Supplementary Note: Sequential side-chain changes in a nanobody directed at a DUF6911 family protein

The target was a DUF6911 family protein from Xanthomonas.

Target sequence: MSIIEEKMIKLGGYILSKDGEREQLTVLPNPSLSDVENYIDALSLSSGALSAWIDPKPEIGPYDLRLHAECGRFIIMLCKYMEDGDHEVDDILNTEAEKRTTEILGKPYYESSVTRNIDLIKMCFSDFLKKGNISPENLVTDW

Starting nanobody sequence: QVQLQESGGGLVQPGGSLRLSCAASGTTFSRPLNGWYRQAPGKERELVASIFSTNITGYAESVEGRFTISRDNVKNTLYLQMNSLKPEDTAMYYCRDWSTSSWGQGTQVTVSS

The two are predicted to dock like this:
Amino acid sequence: MSIIEEKMIKLGGYILSKDGEREQLTVLPNPSLSDVENYIDALSLSSGALSAWIDPKPEIGPYDLRLHAECGRFIIMLCKYMEDGDHEVDDILNTEAEKRTTEILGKPYYESSVTRNIDLIKMCFSDFLKKGNISPENLVTDW
Amino acid sequence: QVQLQESGGGLVQPGGSLRLSCAASGTTFSRPLNGWYRQAPGKERELVASIFSTNITGYAESVEGRFTISRDNVKNTLYLQMNSLKPEDTAMYYCRDWSTSSWGQGTQVTVSS
């Protein structure tokens, strides 16, 4: 029986001032649900980004849940390793084809992937902390 | 381990002002994320103002321009200056150091003629 490596989730990111100055969020190993909610609350009143990532990274499957926030608008993405060693980034809230885009932090996203629903964002991060993945039943269209 | 005590609430007429204080004990406000929350009767608790270690601030739309968050690191105290108060601002107000998972007792603000 070889030594079993322990996996942990780490939480970190940054906030942006109105003039573009950045403050790094302290990286929290094994964050509590309260840690996650506090960081998401902070981003709800500002701009910036938040990630929860698995360390050490898995060979296949989800490894990073990413949030971009701008003035109360959120987009959330799940990063996964594929069997061929490449990776895929899913806009996990986009369940329909959408032609219109909007910008968040200077990058275009489909409007159907953008939400103002902070409770949905908190739920997604909570699932990732518990499971290392996102449960489809927690996705709510709130465009 | 940080313990937080809110004060400065009270009864005030619409258009009035209050200054809330939050004294931290045990340690300083040591993390970059501090905030003021409120909970009105029948509503969920909401973040109304935040301040970061670089003094970047954020405000809920409902209070922007009327409330000002500030911090005095010498006194180890977080403040919320509340001007032009409206009946809608009536709530229990809480401060929070985001290194903690618990809530204090809060301070009641009531805006009524």
């Amino acid at each position: 029986m070889s030594i079993i490596e322990e996996k942990m989730i780490k939480l970190g990111g940054y906030i942006l001032s109105k003039d573009g100055e950045r403050e790094q969020l302290t990286v929290l190993p094994n964050p509590s649900l309260s840690d996650v909610e506090n960081y998401i609350d902070a981003l709800s009143l500002s701009s910036g980004a938040l990630s929860a990532w698995i360390d050490p990274k898995p060979e296949i499957g989800p490894y990073d849940l990413r949030l971009h926030a701008e003035c109360g608008r959120f987009i959330i993405m799940l990063c996964k390793y594929m069997e061929d060693g490449d990776h895929e980034v899913d806009d996990i809230l986009n369940t329909e084809a959408e032609k219109r885009t909007t910008e968040i932090l200077g990058k275009p996203y489909y409007e159907s992937s953008v939400t103002r629903n902070i409770d949905l964002i908190k739920m997604c991060f909570s699932d990732f902390l518990k499971k290392g993945n996102i449960s489809p039943e927690n996705l709510v269209t709130d465009w | 381990q940080v313990q937080l005590q809110e004060s400065g609430g009270g009864l005030v007429q619409p258009g009035g002002s209050l200054r809330l204080s939050c004294a931290a004990s045990g340690t300083t406000f040591s993390r970059p994320l501090n905030g003021w929350y409120r909970q009105a009767p029948g509503k969920e608790r909401e973040l109304v103002a935040s301040i970061f270690s670089t003094n970047i601030t954020g405000y809920a739309e409902s209070v922007e321009g009327r409330f000002t968050i500030s911090r005095d690191n010498v006194k180890n105290t977080l403040y919320l200056q509340m001007n032009s108060l409206k009946p809608e601002d009536t709530a229990m107000y809480y401060c929070r150091d985001w290194s903690t998972s618990s809530w204090g007792q809060g301070t009641q603000v009531t805006v009524s003629s």

Every structure and binding effect described here was inferred by computation; none was observed in an experiment. Residues are numbered sequentially along each chain.

Mutant 1. Here Ile56Ser was predicted to lower binding, and the starting design remained the baseline. Ile56 lies in CDR2, where it had packed against the target's Ser17. With serine there, the model no longer placed the interface with confidence, so no replacement contact can be described. A likely reason is that serine is smaller and more polar, and offers little hydrophobic surface.

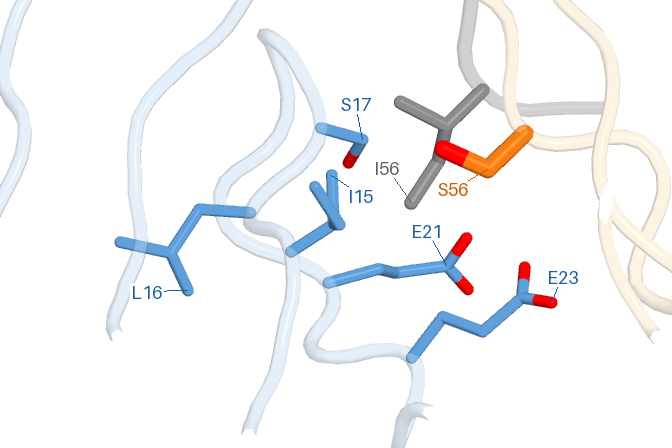
Close-up of Ile56Ser, with the old side chain in gray, the new one in orange and target residues Ile15, Leu16, Ser17, Glu21 and Glu23 in blue. Dashes in these pictures mark polar contacts in a single prediction; some don't hold up in repeat predictions, and the text doesn't count them.

Mutant 2. Arg31Ser + Pro32Lys + Gly58Met + Tyr59Trp made predicted binding much weaker, and the baseline was kept. In CDR1, Arg31 had made no steady contact and Pro32 had only grazed the target's Glu23. In CDR2, Gly58 and Tyr59 had touched Leu45 lightly. The mutant gave no reliable pose. Added bulk at 58 and 59 may have been hard to accommodate, but the four changes cannot be separated.

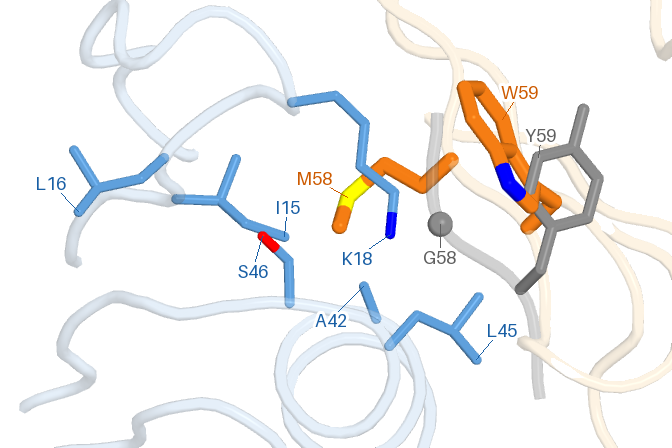
Close-up of Gly58Met and Tyr59Trp, with target residues Ile15, Leu16, Lys18, Ala42, Leu45 and Ser46.

Mutant 3. With Arg31Ser + Ser50Phe + Thr54Ser + Trp98Met in place, the target was predicted to be engaged better than by the baseline, and this mutant became the new baseline. In CDR2, Ser50 had only brushed Leu45, whereas Phe50 packed against Ile15, Ala42, Leu45 and Ser46. Ser54 kept a hydrogen bond to Glu23 but lost the backbone bond and packing of Thr54. In CDR3, Met98 retained the backbone hydrogen bond to Asn38 and packing there, without Trp98's contact with Ala42. Residue 31 made no steady contact before or after. Phe52 moved from Ala42 to Leu25, and Ser53 lost its bonds to Glu23. The new hydrophobic contacts of Phe50 may have outweighed these losses, though the changes were not tested singly.

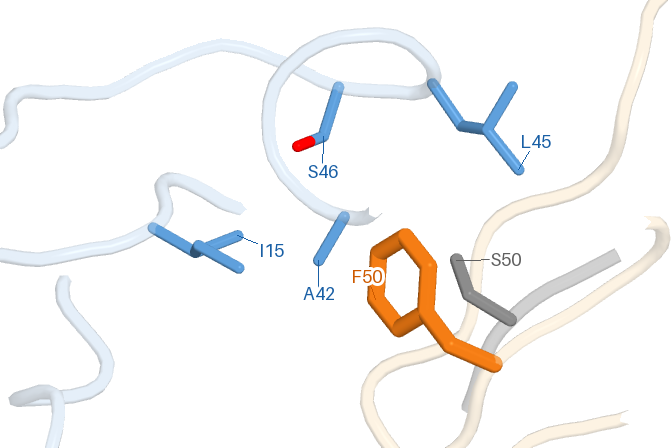
Close-up of Ser50Phe, with target residues Ile15, Ala42, Leu45 and Ser46.

Mutant 4. Set against the baseline, the Phe52Glu + Ser101Arg mutant was predicted to bind far more weakly, and it was not carried forward. Phe52, in CDR2, had packed on Ile15, Glu23 and Leu25. Glu52 kept only the Leu25 packing, while gaining hydrogen bonds to Thr26 and its backbone. In CDR3, Arg101 touched Ser34 as lightly as Ser101 had. Ser54 also lost its bond to Glu23. Placing a second negative charge near Glu23 was probably unfavorable.

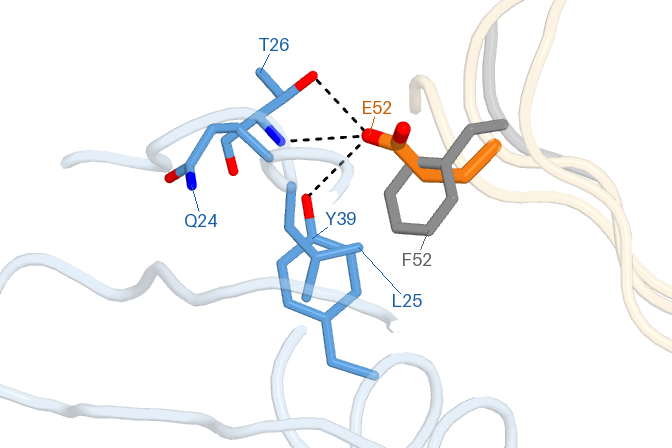
Close-up of Phe52Glu, with the old binder laid onto the new pose and target residues Gln24, Leu25, Thr26 and Tyr39.

Mutant 5. For the Phe50Met mutant, the predicted strength of binding shrank, and the baseline stayed in place. Met50 still packed on Ala42 and Leu45 but lost Phe50's contacts with Ile15 and Ser46. Nearby, Leu33 shifted its packing from Tyr39 to Ala42. As this was a single change, it suggests that the broad aromatic ring of phenylalanine covers this patch better than methionine's slender chain.

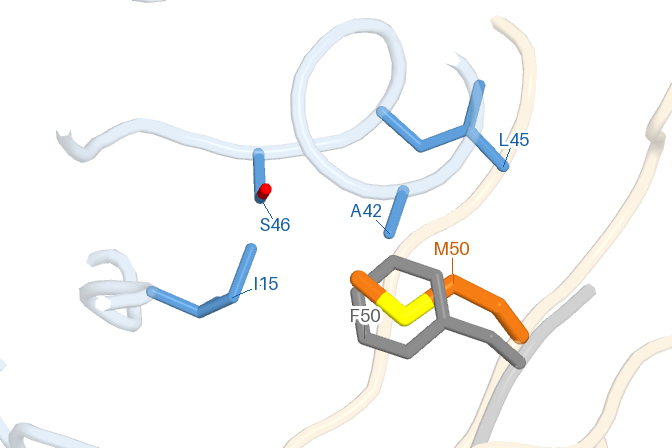
Close-up of Phe50Met, with target residues Ile15, Ala42, Leu45 and Ser46.

Mutant 6. Here Pro32Tyr + Phe52Trp + Gly58Thr + Ser99Asp was predicted to lower binding greatly, and the baseline was retained. Phe52 had packed on Ile15, Glu23 and Leu25, while Pro32, Gly58 and Ser99 had made only slight contacts with Thr26, Leu45 and Asp35, respectively. No dependable pose emerged for the mutant. The aspartate at 99 may have been repelled by the target's Asp35, but the loss cannot be assigned to any one change.

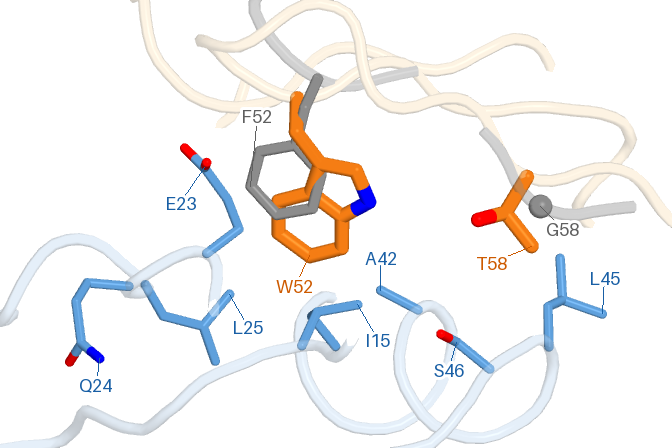
Close-up of Phe52Trp and Gly58Thr, with target residues Ile15, Glu23, Gln24, Leu25, Ala42, Leu45 and Ser46.

Mutant 7. Leu33Val made predicted binding weaker, and the baseline did not change. Residue 33 is in CDR1 and packed on the target's Tyr39 both before and after the change; Pro32 even gained packing on the same tyrosine. The listed contacts therefore do not explain the loss. Valine's shorter side chain may simply have filled the space less fully.

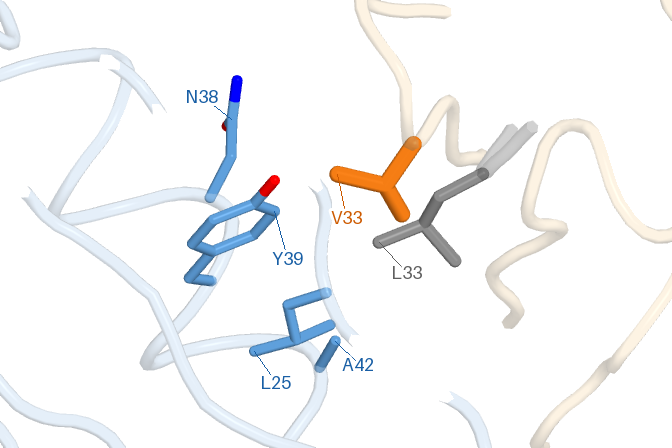
Close-up of Leu33Val, with target residues Leu25, Asn38, Tyr39 and Ala42.

Mutant 8. With Pro32Gln + Ser101Asn in place, the target was predicted to be engaged better than by the baseline, and this mutant replaced it. Pro32 had only grazed Thr26. Gln32 formed hydrogen bonds to Glu23 and Thr26 and to the backbones of Gln24 and Thr26. In CDR3, Asn101 packed on Ser34 and bonded to Asp35 and Asn38, where Ser101 had barely reached Ser34. Glu64 gained packing on Lys18, while Arg96 lost its bond to Ser34. Both new amides suit this polar surface, but their separate contributions are unknown.

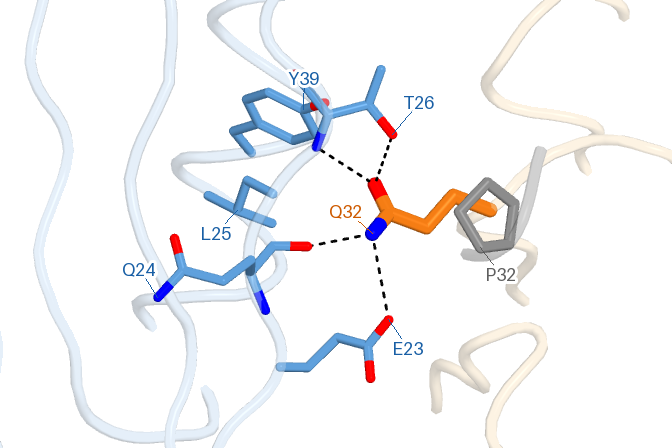
Close-up of Pro32Gln, with target residues Glu23, Gln24, Leu25, Thr26 and Tyr39.

Mutant 9. Set against the baseline, the Arg96Ala mutant was predicted to bind about equally well, and the baseline was left as it was. Arg96, in CDR3, had hydrogen-bonded to Asn38; Ala96 made no steady contact. Packing of Ile56 on Glu23, Glu64 on Lys18 and Asn101 on Ser34 also disappeared. The near-equal outcome suggests that the arginine's bond contributed little overall.

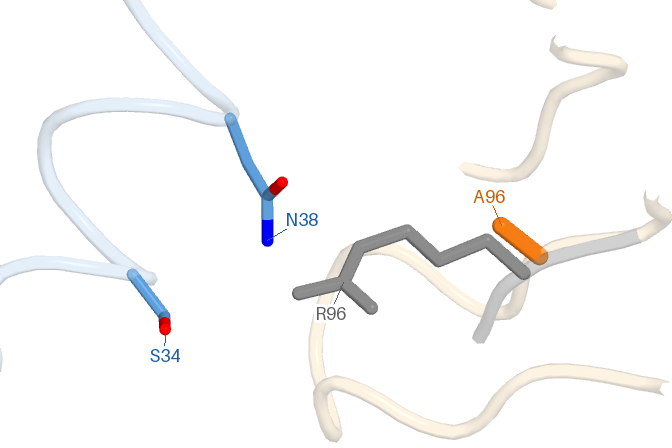
Close-up of Arg96Ala, with target residues Ser34 and Asn38.

Mutant 10. For the Phe50Tyr + Phe52Gly + Ile56Lys + Tyr59Ile mutant, the predicted strength of binding persisted, and the baseline was not replaced. Tyr50 kept all of Phe50's packing and added a hydrogen bond to Ser46. Gly52 lost most of Phe52's contacts. Lys56 still packed on Ser17 and formed salt bridges with Asp19 and Glu21, while Ile59 touched Leu45 as lightly as Tyr59 had. Ser53 regained bonds to Glu23, but Gln32 lost some of its own. Gains and losses may have offset one another.

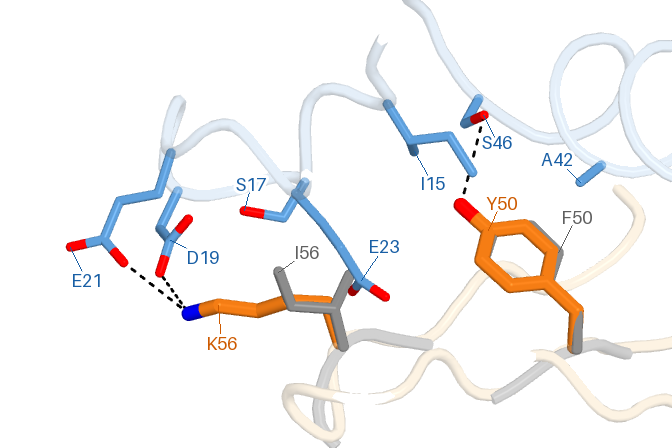
Close-up of Phe50Tyr and Ile56Lys, with target residues Ile15, Ser17, Asp19, Glu21, Glu23, Ala42 and Ser46.

Mutant 11. Here Phe52Asn was predicted to keep binding about steady, and the baseline stood. Phe52 had packed on Ile15, Glu23 and Leu25, yet Asn52 made no steady contact at all. Gln32 also lost its bonds to Thr26 and to the backbone of Gln24, and Glu64 its packing on Lys18. Since binding was expected to hold without it, the large aromatic ring at 52 seemed to add little.

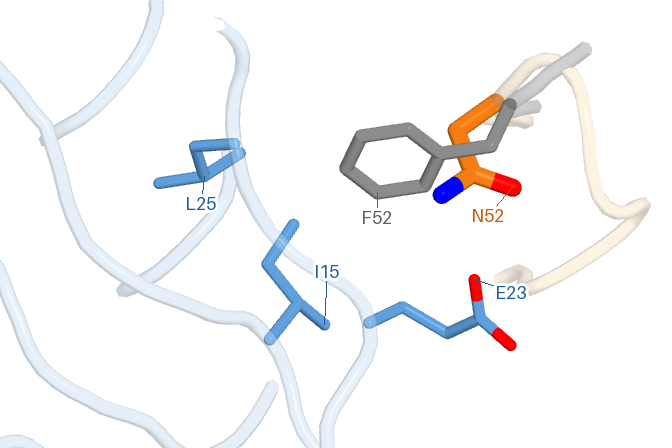
Close-up of Phe52Asn, with target residues Ile15, Glu23 and Leu25.

Mutant 12. Ile56Leu made predicted binding essentially no different, and the baseline was unchanged. Ile56 had packed on Ser17 and Glu23; Leu56 kept Ser17 but not Glu23, and Glu64 lost its packing on Lys18. Leucine is as large and as nonpolar as isoleucine, which probably explains why the exchange was tolerated.

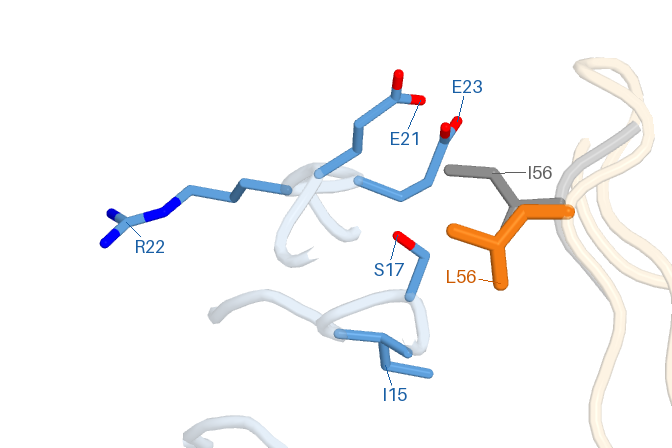
Close-up of Ile56Leu, with target residues Ile15, Ser17, Glu21, Arg22 and Glu23.

Mutant 13. With Gln32Tyr + Arg96Glu in place, the target was predicted to be engaged far worse than by the baseline, which was kept. Tyr32 retained bonds to the backbones of Gln24 and Thr26 and packed on Thr26, but lost Gln32's bonds to the side chains of Glu23 and Thr26. Glu96 barely met Asn38, and Tyr37 lost its packing on Asp41. Because Arg96Ala had been nearly neutral, losing the arginine alone is unlikely to account for the drop; the negative charge may have been harmful, but Tyr32 could also have contributed.

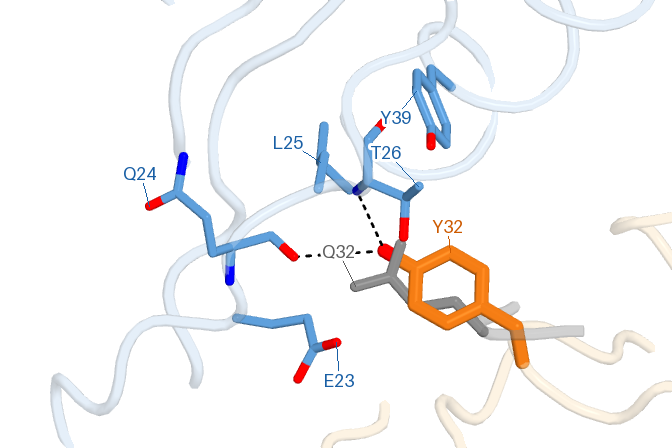
Close-up of Gln32Tyr, with target residues Glu23, Gln24, Leu25, Thr26 and Tyr39.

Mutant 14. Set against the baseline, the Phe52Val mutant was predicted to bind more tightly, and it became the new baseline. Val52 packed only on Glu23, giving up Ile15 and Leu25. Around it, Leu33 gained packing on Ala42, and Ser53 and Ser54 each gained a hydrogen bond to Glu23, the latter through its backbone. Packing of Glu64 on Lys18 and Asn101 on Ser34 was lost. The smaller side chain may have let neighboring residues engage Glu23 more closely.

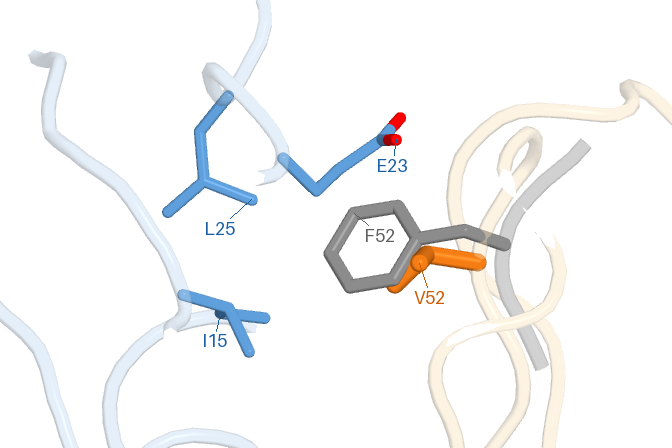
Close-up of Phe52Val, with target residues Ile15, Glu23 and Leu25.

Mutant 15. For the Tyr59Ser + Arg96Glu mutant, the predicted strength of binding shrank greatly, and the baseline was retained. Tyr59 had lightly touched Leu45, and Arg96 had lightly touched Ser34 and Asn38. The mutant's pose was too uncertain to interpret. Reversing the charge at 96, close to acidic Asp35, is a plausible cause, but Tyr59Ser was not tested alone.

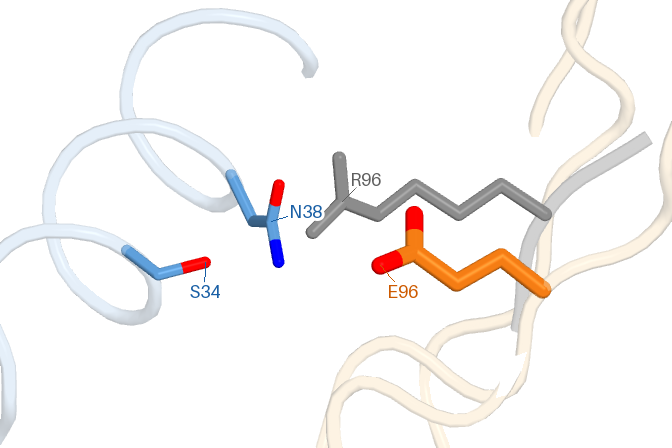
Close-up of Arg96Glu, with target residues Ser34 and Asn38.

Mutant 16. Here Ser54Lys + Ile56Val was predicted to lower binding, and the baseline was kept. Ser54 had bonded to Glu23 through both backbone and side chain; Lys54 made no steady contact. Val56 packed on Ile15, Ser17 and Glu23 but lost Ile56's contacts with Glu21 and Arg22. Gln32 and Ser53 also lost bonds to Glu23, and Tyr37 its packing on Asp41. The weakened network around Glu23 may explain the result, with the two changes unresolved.

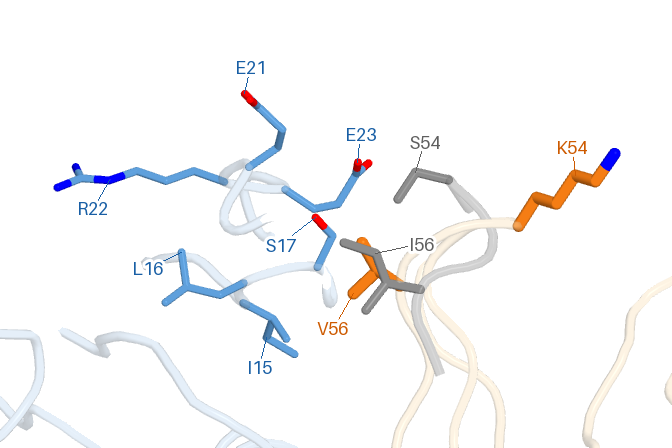
Close-up of Ser54Lys and Ile56Val, with target residues Ile15, Leu16, Ser17, Glu21, Arg22 and Glu23.

Mutant 17. Ile56Val, now alone, made predicted binding weaker, and the baseline remained. Val56 packed only on Ser17, whereas Ile56 had also reached Glu21, Arg22 and Glu23. Ser54 lost its backbone bond to Glu23. Valine's smaller side chain probably covered less of the strand surface.

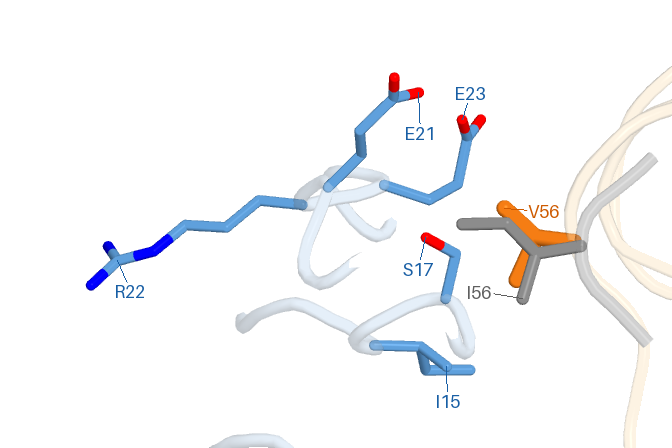
Close-up of Ile56Val, with target residues Ile15, Ser17, Glu21, Arg22 and Glu23.

The best design overall was therefore the Phe52Val mutant, with Ser31, Gln32, Phe50, Ser54, Met98 and Asn101 carried from earlier rounds. It was predicted to bind far better than the starting design.

Final nanobody sequence: QVQLQESGGGLVQPGGSLRLSCAASGTTFSSQLNGWYRQAPGKERELVAFIVSSNITGYAESVEGRFTISRDNVKNTLYLQMNSLKPEDTAMYYCRDMSTNSWGQGTQVTVSS

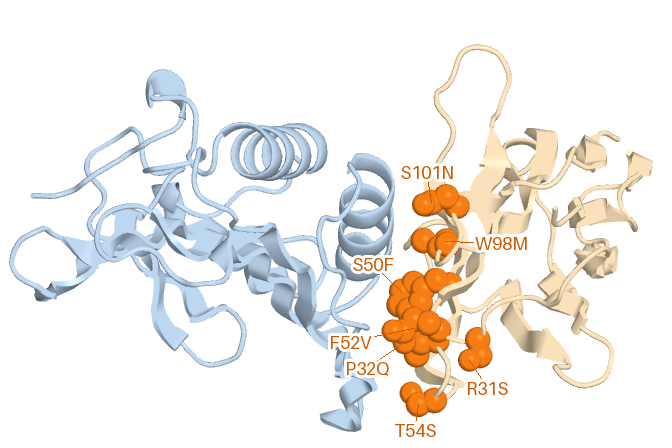
The whole final complex, with the target in pale blue, the binder in pale orange and the side chains that differ from the start as orange spheres.

What this target wants from a binder, according to the predictions, is a hydrophobic CDR2 core framed by polar contacts. Position 50 favors a broad aromatic side chain against Ile15, Ala42, Leu45 and Ser46: phenylalanine outperformed methionine, and tyrosine was tolerated in a combination. Position 56 favors isoleucine over the smaller valine or serine; leucine matched it when residue 52 was still phenylalanine, and lysine was tolerated among other changes. Position 52 favors compact, nonpolar valine. Glutamate and tryptophan there appeared only in much weaker combinations. Position 33 favors leucine over valine.

Around this core, Gln32 and Asn101 supply hydrogen bonds to the target's polar surface, although they arrived together. Ser53 and Ser54 bond to Glu23, and Met98 holds Asn38 through its backbone. Tyr37, Leu47 and Glu64, which contact Asp41, Leu45 and Lys18, were never varied, so their importance remains untested. Arginine at 96 appears dispensable, but glutamate there is best avoided, since both combinations containing it were predicted to bind far more weakly. More generally, the predictions favor caution in adding negative charge near Glu23 and Asp35, or in trimming the hydrophobic side chains at 33, 50 and 56.